Engineer: The target is a DUF2203 domain-containing protein from Myxococcota: MRERHFSLAHVNAIVPDLAGRVNQLLQLHVHLRTMCRALVHEGVRISPEALARGETIEGESRARGRVAQARAVFDTVRETVIDIEKLGGELKDIEQGLVDFPSWLDGEREVLLCWRLGEHSVQWWHDLEAGFGGRQSVEGHAFAAERITRQ

The starting minibinder is: MNKEDFTILYFLVLMNFFYEFAIELGDDPEEINELMSQFYRLLPEFFSPEEQEEILRKFFKRISR

Computed backbone of the complex, before any changes:
């Protein structure tokens, strides 16, 4: 069970800021992919271990500046993801711009409100395990930040 | 906010990127498996067993769509 939940109205108030940040993230992601792809196609070794640990990649002195630039972009991607998740969203897919927000369907059932870049507002939800393909309309339901306790 | 939660997503981004790259280069299944094994061997160095399971579940769910 997640620590924080959102009403539909709360998530919809976030969408303009979220959309700007997710669009920025997509642009940075494309830039990083292009930089790393070019280096690999030129035979520059980019170790997954070195990138994951944030370490300098050894052995390619000619490409060192370009690898450092790619690492700087990678760090900016990381920072942008942090900023998106600080809004309370669970970023699910960078390329599709998918972000989920935990909510209480009709105050009782934990579900995910589902937003994709390009959607003006949140119109869809799915079960925790269903993912994007299981999206259902929010229409006819309430989505609460607090679980209802019944007497 | 937890630095480890950010590290999970960061690690997933790397896994997805290098998997896509290997597919684009036409690497055969054995080459792809060896590349991804580098990530699998890194998991215990950075993540708890629960976090490792989350990373693997999310990665395989995405590539199986």
């Amino acid at each position: 069970m997640r620590e924080r939940h959102f009403s539909l109205a709360h998530v919809n108030a976030i969408v303009p800021d979220l959309a700007g940040r997710v669009n920025q993230l997509l642009q940075l992601h494309v830039h990083l992919r292009t930089m790393c792809r070019a280096l690999v196609h030129e035979g520059v070794r980019i170790s997954p271990e070195a990138l994951a640990r944030g370490e300098t990649i050894e052995g390619e002195s000619r490409a060192r500046g370009r690898v450092a630039q790619a690492r700087a972009v990678f760090d900016t991607v990381r920072e942008t993801v942090i900023d998106i998740e600080k809004l309370g969203g669970e970023l699910k897919d960078i390329e599709q711009g998918l972000v989920d927000f935990p909510s209480w369907l009709d105050g009782e059932r934990e579900v995910l409100l589902c937003w994709r870049l390009g959607e003006h507002s949140v119109q869809w939800w799915h079960d925790l395990e269903a993912g994007f393909g299981g999206r259902q309309s929010v229409e006819g339901h309430a989505f609460a930040a607090e679980r209802i306790t019944r007497q | 906010m937890n630095k480890e939660d950010f590290t999970i997503l960061y690690f997933l981004v790397l896994m997805n990127f290098f998997y896509e790259f290997a597919i684009e280069l036409g690497d055969d299944p054995e080459e792809i498996n060896e590349l991804m094994s580098q990530f699998y061997r890194l998991l215990p160095e950075f993540f708890s067993p629960e976090e490792q399971e989350e990373i693997l579940r999310k990665f395989f769910k995405r590539i199986s769509r």

Analyst: Every structure and outcome here is a computed prediction, with no measured affinity behind it.

Engineer: Binder V13, in helix 1, grazes target F74 and I94, while F46, in helix 2, rests on target R53. Do V13->A and F46->E strengthen the binder's hold?

Analyst: No, predicted binding is far weaker, and the candidate has no reliable placement. Both substitutions remove nonpolar surface, which may explain it. The starting design remains the baseline.

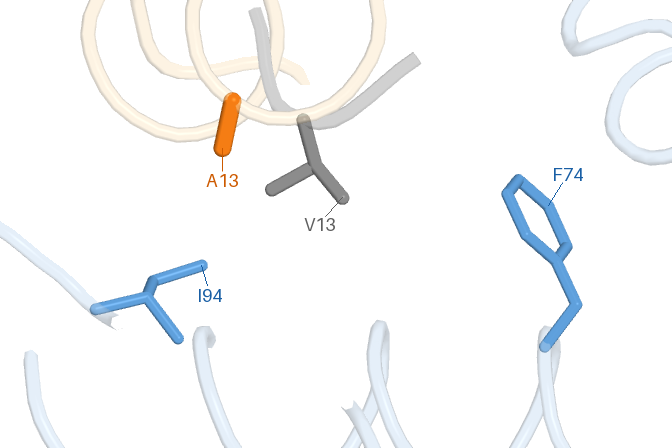
V13->A near target F74 and I94, with the old side chain gray, the new one orange and target residues blue. Dashes in these pictures mark polar contacts in a single prediction; the description keeps to bonds found in a majority of the models.

Engineer: Binder loop residue F6 touches target R78, and F18, in helix 1, sits against target I46, P48 and L51. Do F6->I and F18->W destabilize the association?

Analyst: Yes, the predicted association is less stable, and the binder's position is uncertain. Tryptophan may be too bulky for that nonpolar patch, though F6->I could equally be responsible.

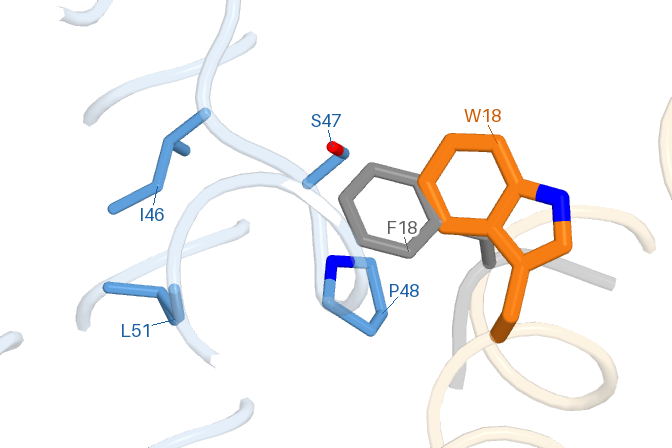
F18->W beside target I46, P48 and L51.

Engineer: Binder F21, in helix 1, contacts target V40, and K61, in helix 3, brushes target E129. True or false: F21->D with K61->N would favor binding.

Analyst: False; the pair is predicted to disfavor it, and no dependable arrangement emerges. Aspartate is probably a poor partner for a valine.

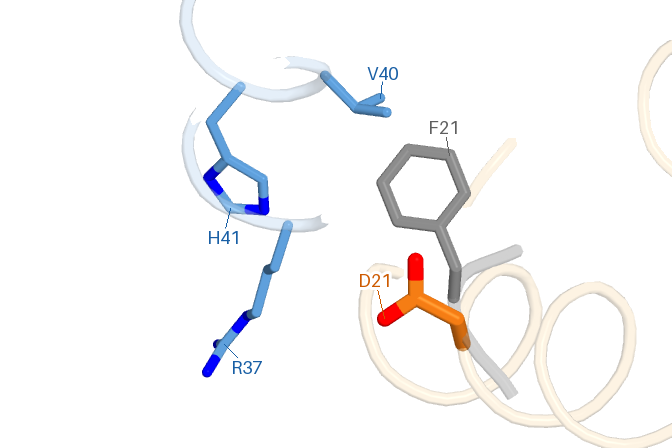
F21->D overlaid on the earlier pose, near target R37, V40 and H41.

Engineer: In binder helix 1, F11 has no lasting target contact and F17 leans on target R33. What follows from F11->D and F17->G?

Analyst: Greatly reduced predicted binding, with no trustworthy pose. Two rings disappear and glycine tends to loosen helices, so the binder's own fold may suffer.

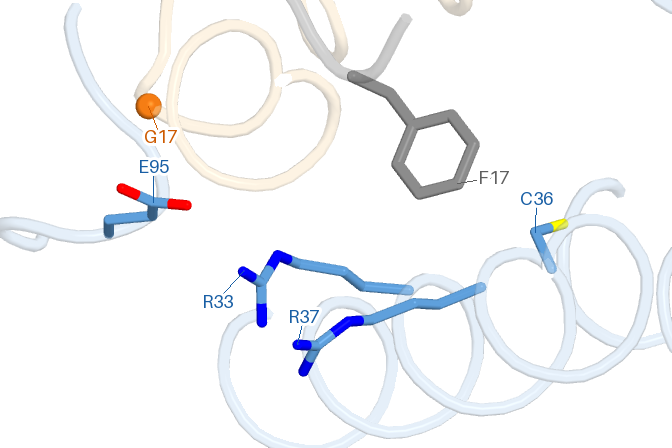
F17->G overlaid on the earlier pose, near target R33, C36 and R37.

Engineer: Binder L9, in helix 1, touches target V81 and L91, and F39, in helix 2, touches target P48. Should I prioritize L9->Q with F39->W?

Analyst: Yes, predicted binding rises, and this becomes the baseline. Q9 lies against target L91 and K92 and hydrogen-bonds to the K92 backbone, while W39 keeps P48. The binder shifts, bringing F18 onto target C36 and V40. An amide plausibly suits exposed strand backbone, though neither substitution is isolated.

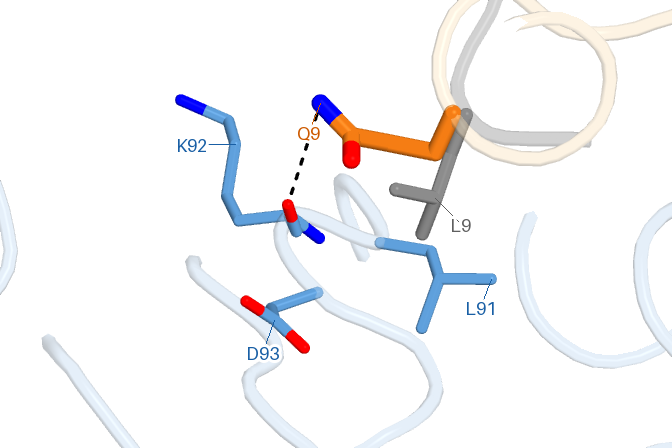
L9->Q beside target L91, K92 and D93, with the old binder overlaid on the new pose.

Engineer: In binder helix 2, L42 now meets target P48, and F46 meets target A52. Do L42->H and F46->Y tighten the hold?

Analyst: No, modelled binding gets much weaker. H42 hydrogen-bonds to target E49 and Y46 to R53, but the binder moves and Q9 loses its backbone bond. The polar contacts apparently cannot replace the nonpolar fit.

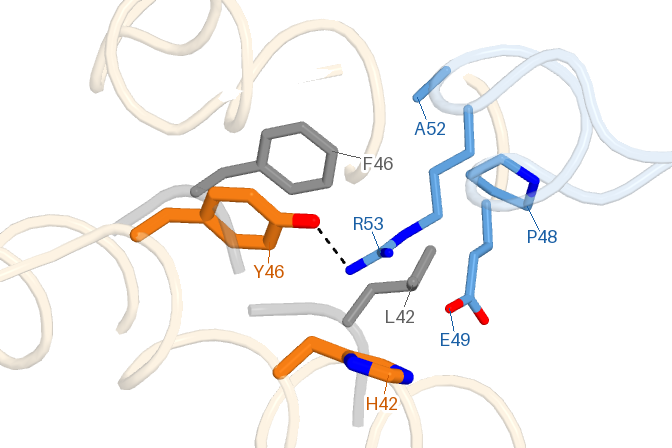
L42->H and F46->Y near target P48, E49, A52 and R53.

Engineer: In binder helix 1, F17 lies against target H29 and R33, and L25 against target H41. Do F17->Y and L25->R make the association less stable?

Analyst: Yes, far less stable in the prediction. Y17 hydrogen-bonds to target H29 and adds L32, R25 touches target V40, and binder F18 loses target C36. Burying a hydroxyl may be costly, as may adding positive charge near the target's arginines.

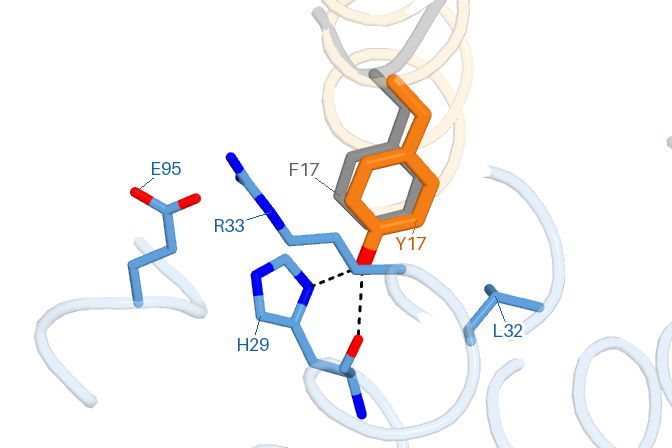
F17->Y among target H29, L32 and R33.

Engineer: Besides those F17 contacts, binder F21 covers target R33, C36, R37 and V40. True or false: F17->S with F21->D would favor binding.

Analyst: False; binding is expected to fall. S17 hydrogen-bonds to target H29 and D21 forms salt bridges with R33 and R37, but the binder shifts and its E20 loses the R33 bridge. Small polar groups probably cannot replace two rings lying across the target helix.

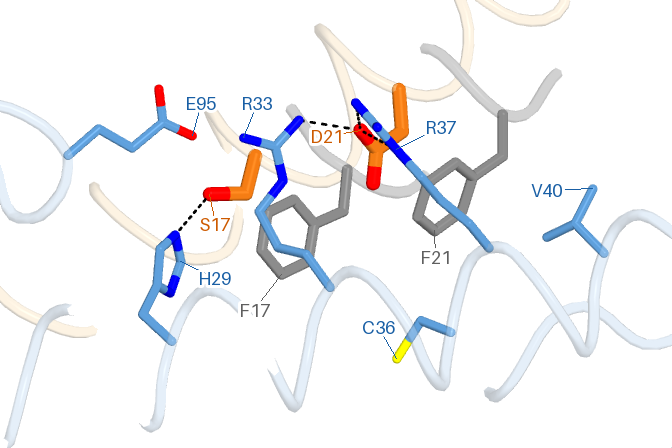
F17->S and F21->D facing target H29, R33, R37 and V40.

Engineer: Binder Q9 bonds to the target's K92 backbone, and F17 rests on target H29 and R33. How do Q9->W and F17->W affect binding?

Analyst: Predicted binding is essentially unaltered, so the baseline stays. In a shifted pose, W9 touches target I94, and W17 keeps H29 and R33 while adding L32. Extra nonpolar contact may offset the lost hydrogen bond.

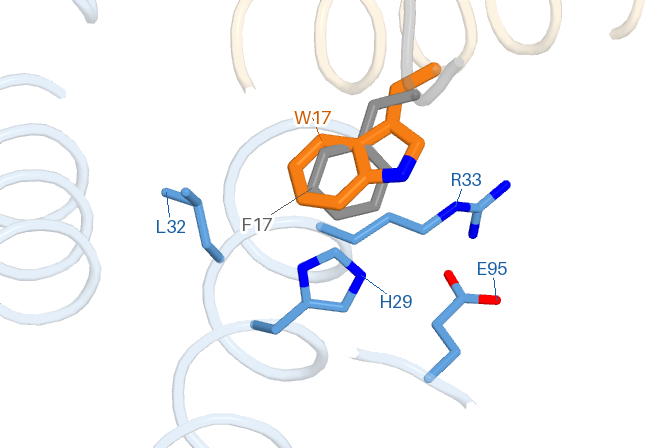
F17->W against target H29, L32 and R33.

Engineer: Binder loop residue N2 has no persistent target contact, and L42 touches target P48. Is N2->D with L42->R worth prioritizing?

Analyst: No, predicted binding falls sharply. D2 stays free, while R42 touches target E49 and pairs with E55. As with H42, the binder moves and Q9 loses its backbone bond, suggesting that a polar residue at 42 disturbs the fit.

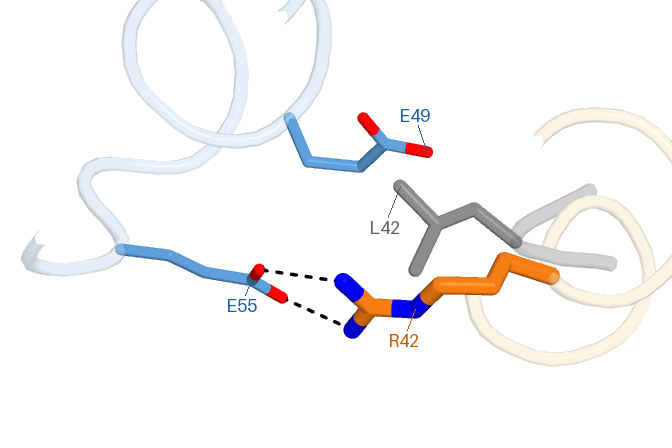
L42->R near target E49 and E55, with the old binder overlaid on the new pose.

Engineer: With binder F17 on target H29 and R33, and L42 on target P48, do F17->M and L42->F strengthen the hold?

Analyst: No, computed binding stays roughly where it was. M17 contacts target R33 and C36, and F42 spreads over E49, A52 and R53. Both remain sizeable and nonpolar, which may be why they are tolerated.

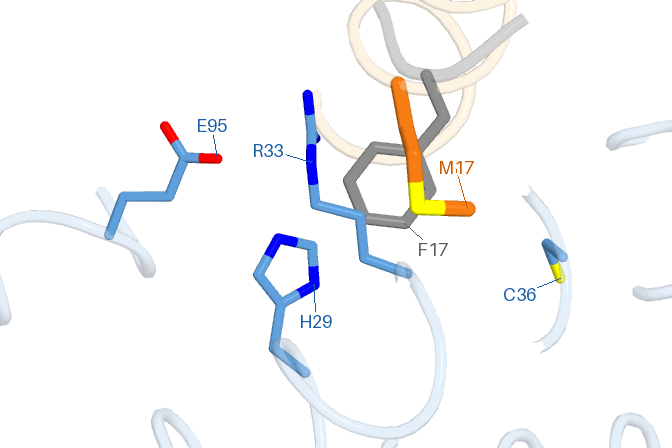
F17->M near target H29, R33 and C36.

Engineer: Binder E24, in helix 1, has a salt bridge to target R37 and a hydrogen bond to H41, while N2 is free. Do N2->S and E24->K destabilize the association?

Analyst: No, the predicted association becomes more stable, making this the baseline. S2 has no steady partner, and K24 lies against target R33 despite their like charges, so these contacts don't explain the gain. The binder also shifts: T7 hydrogen-bonds to target E85, while Q9 trades K92 for E85.

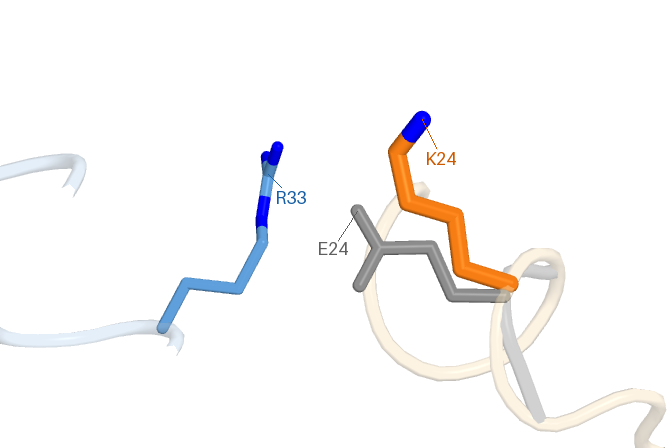
E24->K beside target R33, with the old binder overlaid on the new pose.

Engineer: Binder K24 sits by target R33, and W39 touches target P48. True or false: reverting both, K24->E and W39->F, would favor binding.

Analyst: True, by prediction, and this is the new baseline, retaining S2 and Q9. E24 bridges target R33 and R37, F39 keeps P48, and binder Q38 gains hydrogen bonds to target S47 and the E49 backbone. Replacing repulsion with attraction plausibly helps, but the smaller ring may contribute too.

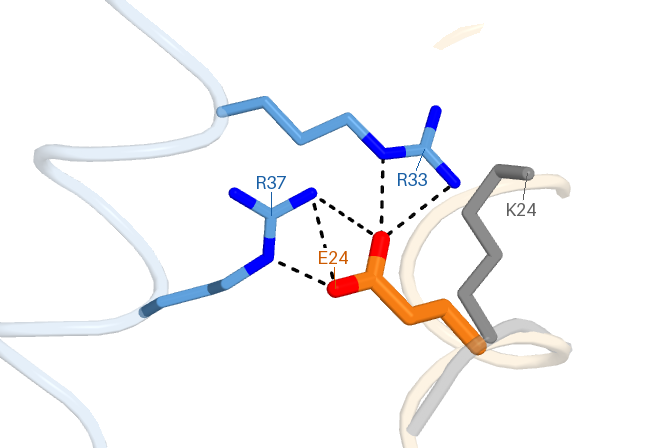
K24->E beside target R33 and R37.

Engineer: Binder Q38, in helix 2, makes those bonds, and K61 now has a salt bridge and a backbone bond with target E129. What is the consequence of Q38->L and K61->H?

Analyst: Reduced predicted binding. L38 still touches target P48 and E49 but cannot make the hydrogen bonds, H61 loses E129, and binder R41 loses its bridge to target E49. The missing polar links are the likely cost.

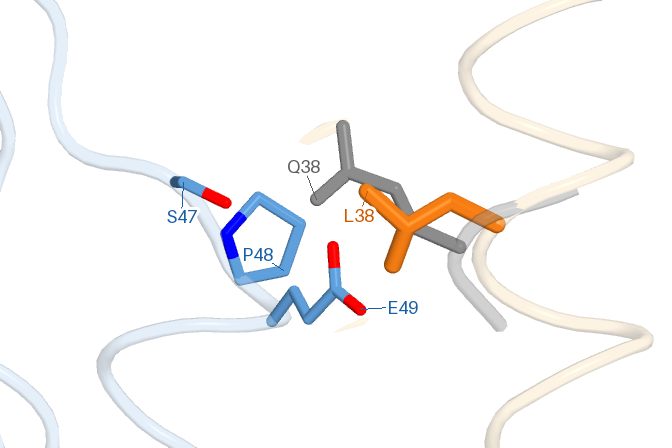
Q38->L near target S47, P48 and E49.

Engineer: Binder F17 now nestles among target H29, L32, R33, C36 and F74, and L25 touches target V40 and R45. Should I prioritize F17->L with L25->P?

Analyst: No, expected binding drops steeply. L17 retains only target H29, P25 loses its contacts, and binder F21 leaves target V40. Leucine may fill the site poorly, and proline may distort the end of helix 1.

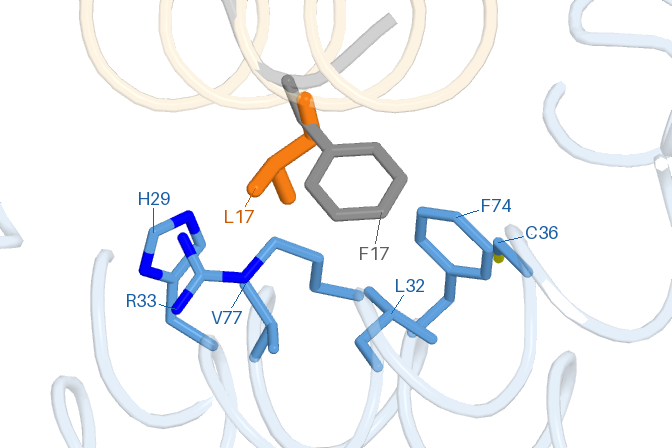
F17->L among target H29, L32, R33, C36 and F74.

Engineer: Binder Q38 bonds to target S47 and the E49 backbone, and L42 now lies across target E49, A52 and R53. Do Q38->R and L42->D strengthen binding?

Analyst: No, predicted binding gets weaker. R38 forms a salt bridge with target E49 and D42 with R53, but the hydrogen bonds at 38 and binder R41's bridge disappear. Exposed charge pairs probably fail to repay those losses and the missing leucine.

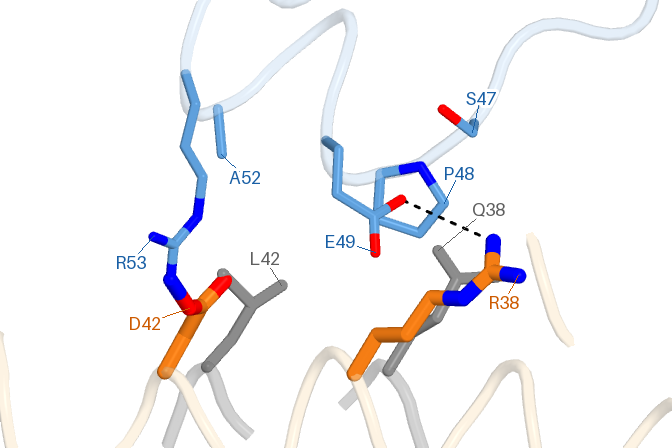
Q38->R and L42->D near target S47, E49, A52 and R53.

Engineer: Binder F21 covers target C36, R37 and V40, and Q38 bonds to target S47 and E49. Do F21->L and Q38->E make the association less stable?

Analyst: No, modelled stability is about the same, and the baseline stands. L21 only skims target R33 and C36 but remains nonpolar. E38 keeps both hydrogen bonds despite the like charge of target E49, suggesting that glutamine's shape and bonding are what matter.

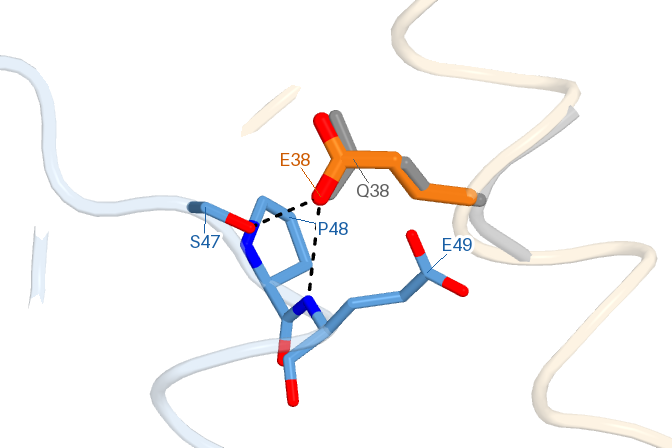
Q38->E beside target S47, P48 and E49.

Engineer: Binder loop residue D5 touches target R78, and E20, in helix 1, bridges target R33 while sitting near negative E95. True or false: D5->S with E20->S would favor binding.

Analyst: False; predicted binding is about unaffected, so neither is kept. S5 just brushes target R78, and S20 hydrogen-bonds to R33. Relieving the repulsion may balance losing the salt bridge.

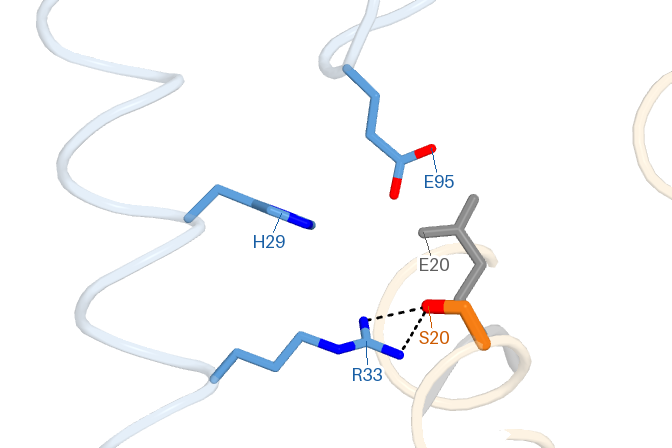
E20->S near target H29, R33 and E95.

Engineer: Binder L25 contacts target V40 and R45, and E45, in helix 2, bridges target R53. What do L25->M and E45->N do?

Analyst: They leave computed binding about unaltered. M25 keeps both contacts and adds target R37, while N45 loses its partner. That bridge may be dispensable, or methionine may compensate.

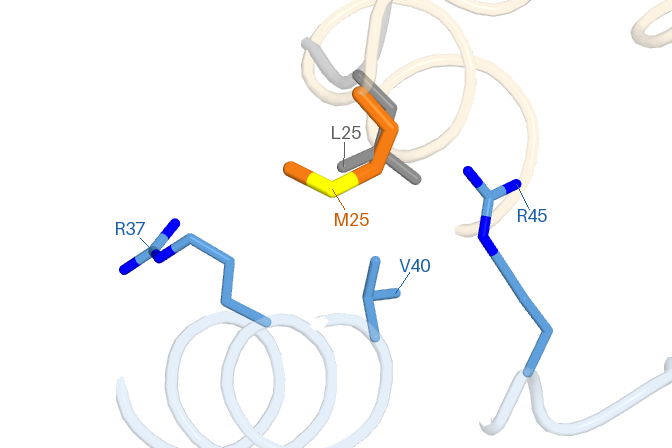
L25->M against target R37, V40 and R45.

Engineer: Which design comes out best?

Analyst: The baseline reached through K24->E and W39->F. It differs from the start only by N2->S and L9->Q, yet is predicted to bind far better. Its Q9 hydrogen-bonds to the backbone of target G89 and L91, while S2 has no contact that explains a benefit.

Its sequence is: MSKEDFTIQYFLVLMNFFYEFAIELGDDPEEINELMSQFYRLLPEFFSPEEQEEILRKFFKRISR

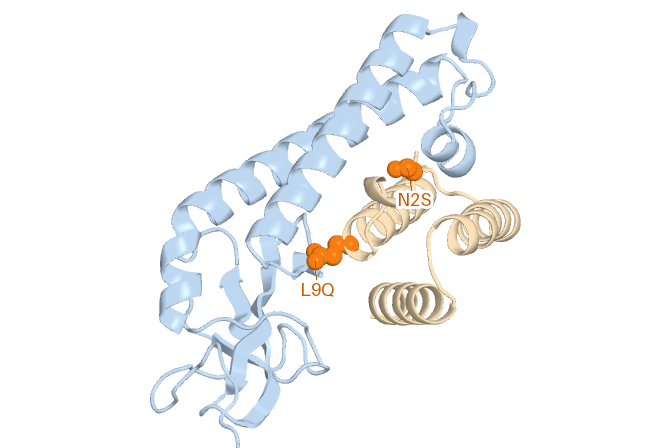
The whole final complex, with the target pale blue, the binder pale orange and side chains differing from the start as orange spheres.

Engineer: What does this target want from a binder?

Analyst: The predictions favor a nonpolar face on binder helix 1, with Y10 over target V77, R78 and V81, F17 between H29 and F74, F18 on I46, P48 and L51, and F21 and L25 near V40. Tryptophan or methionine appears tolerated at binder position 17, leucine at 21 and methionine at 25. In helix 2, position 42 suits leucine or phenylalanine.

Around that face, they favor glutamine at 9 for the target's strand backbone, glutamine or glutamate at 38 for target S47 and the E49 backbone, and probably glutamate at 24 for target R33 and R37.

Since substitutions come in pairs, blame is tentative. Still, the predictions disfavor glycine, serine, leucine or tyrosine at 17, aspartate at 21, proline or arginine at 25, leucine or arginine at 38, and added polarity at 42 or 46, even where it brings a new salt bridge or hydrogen bond.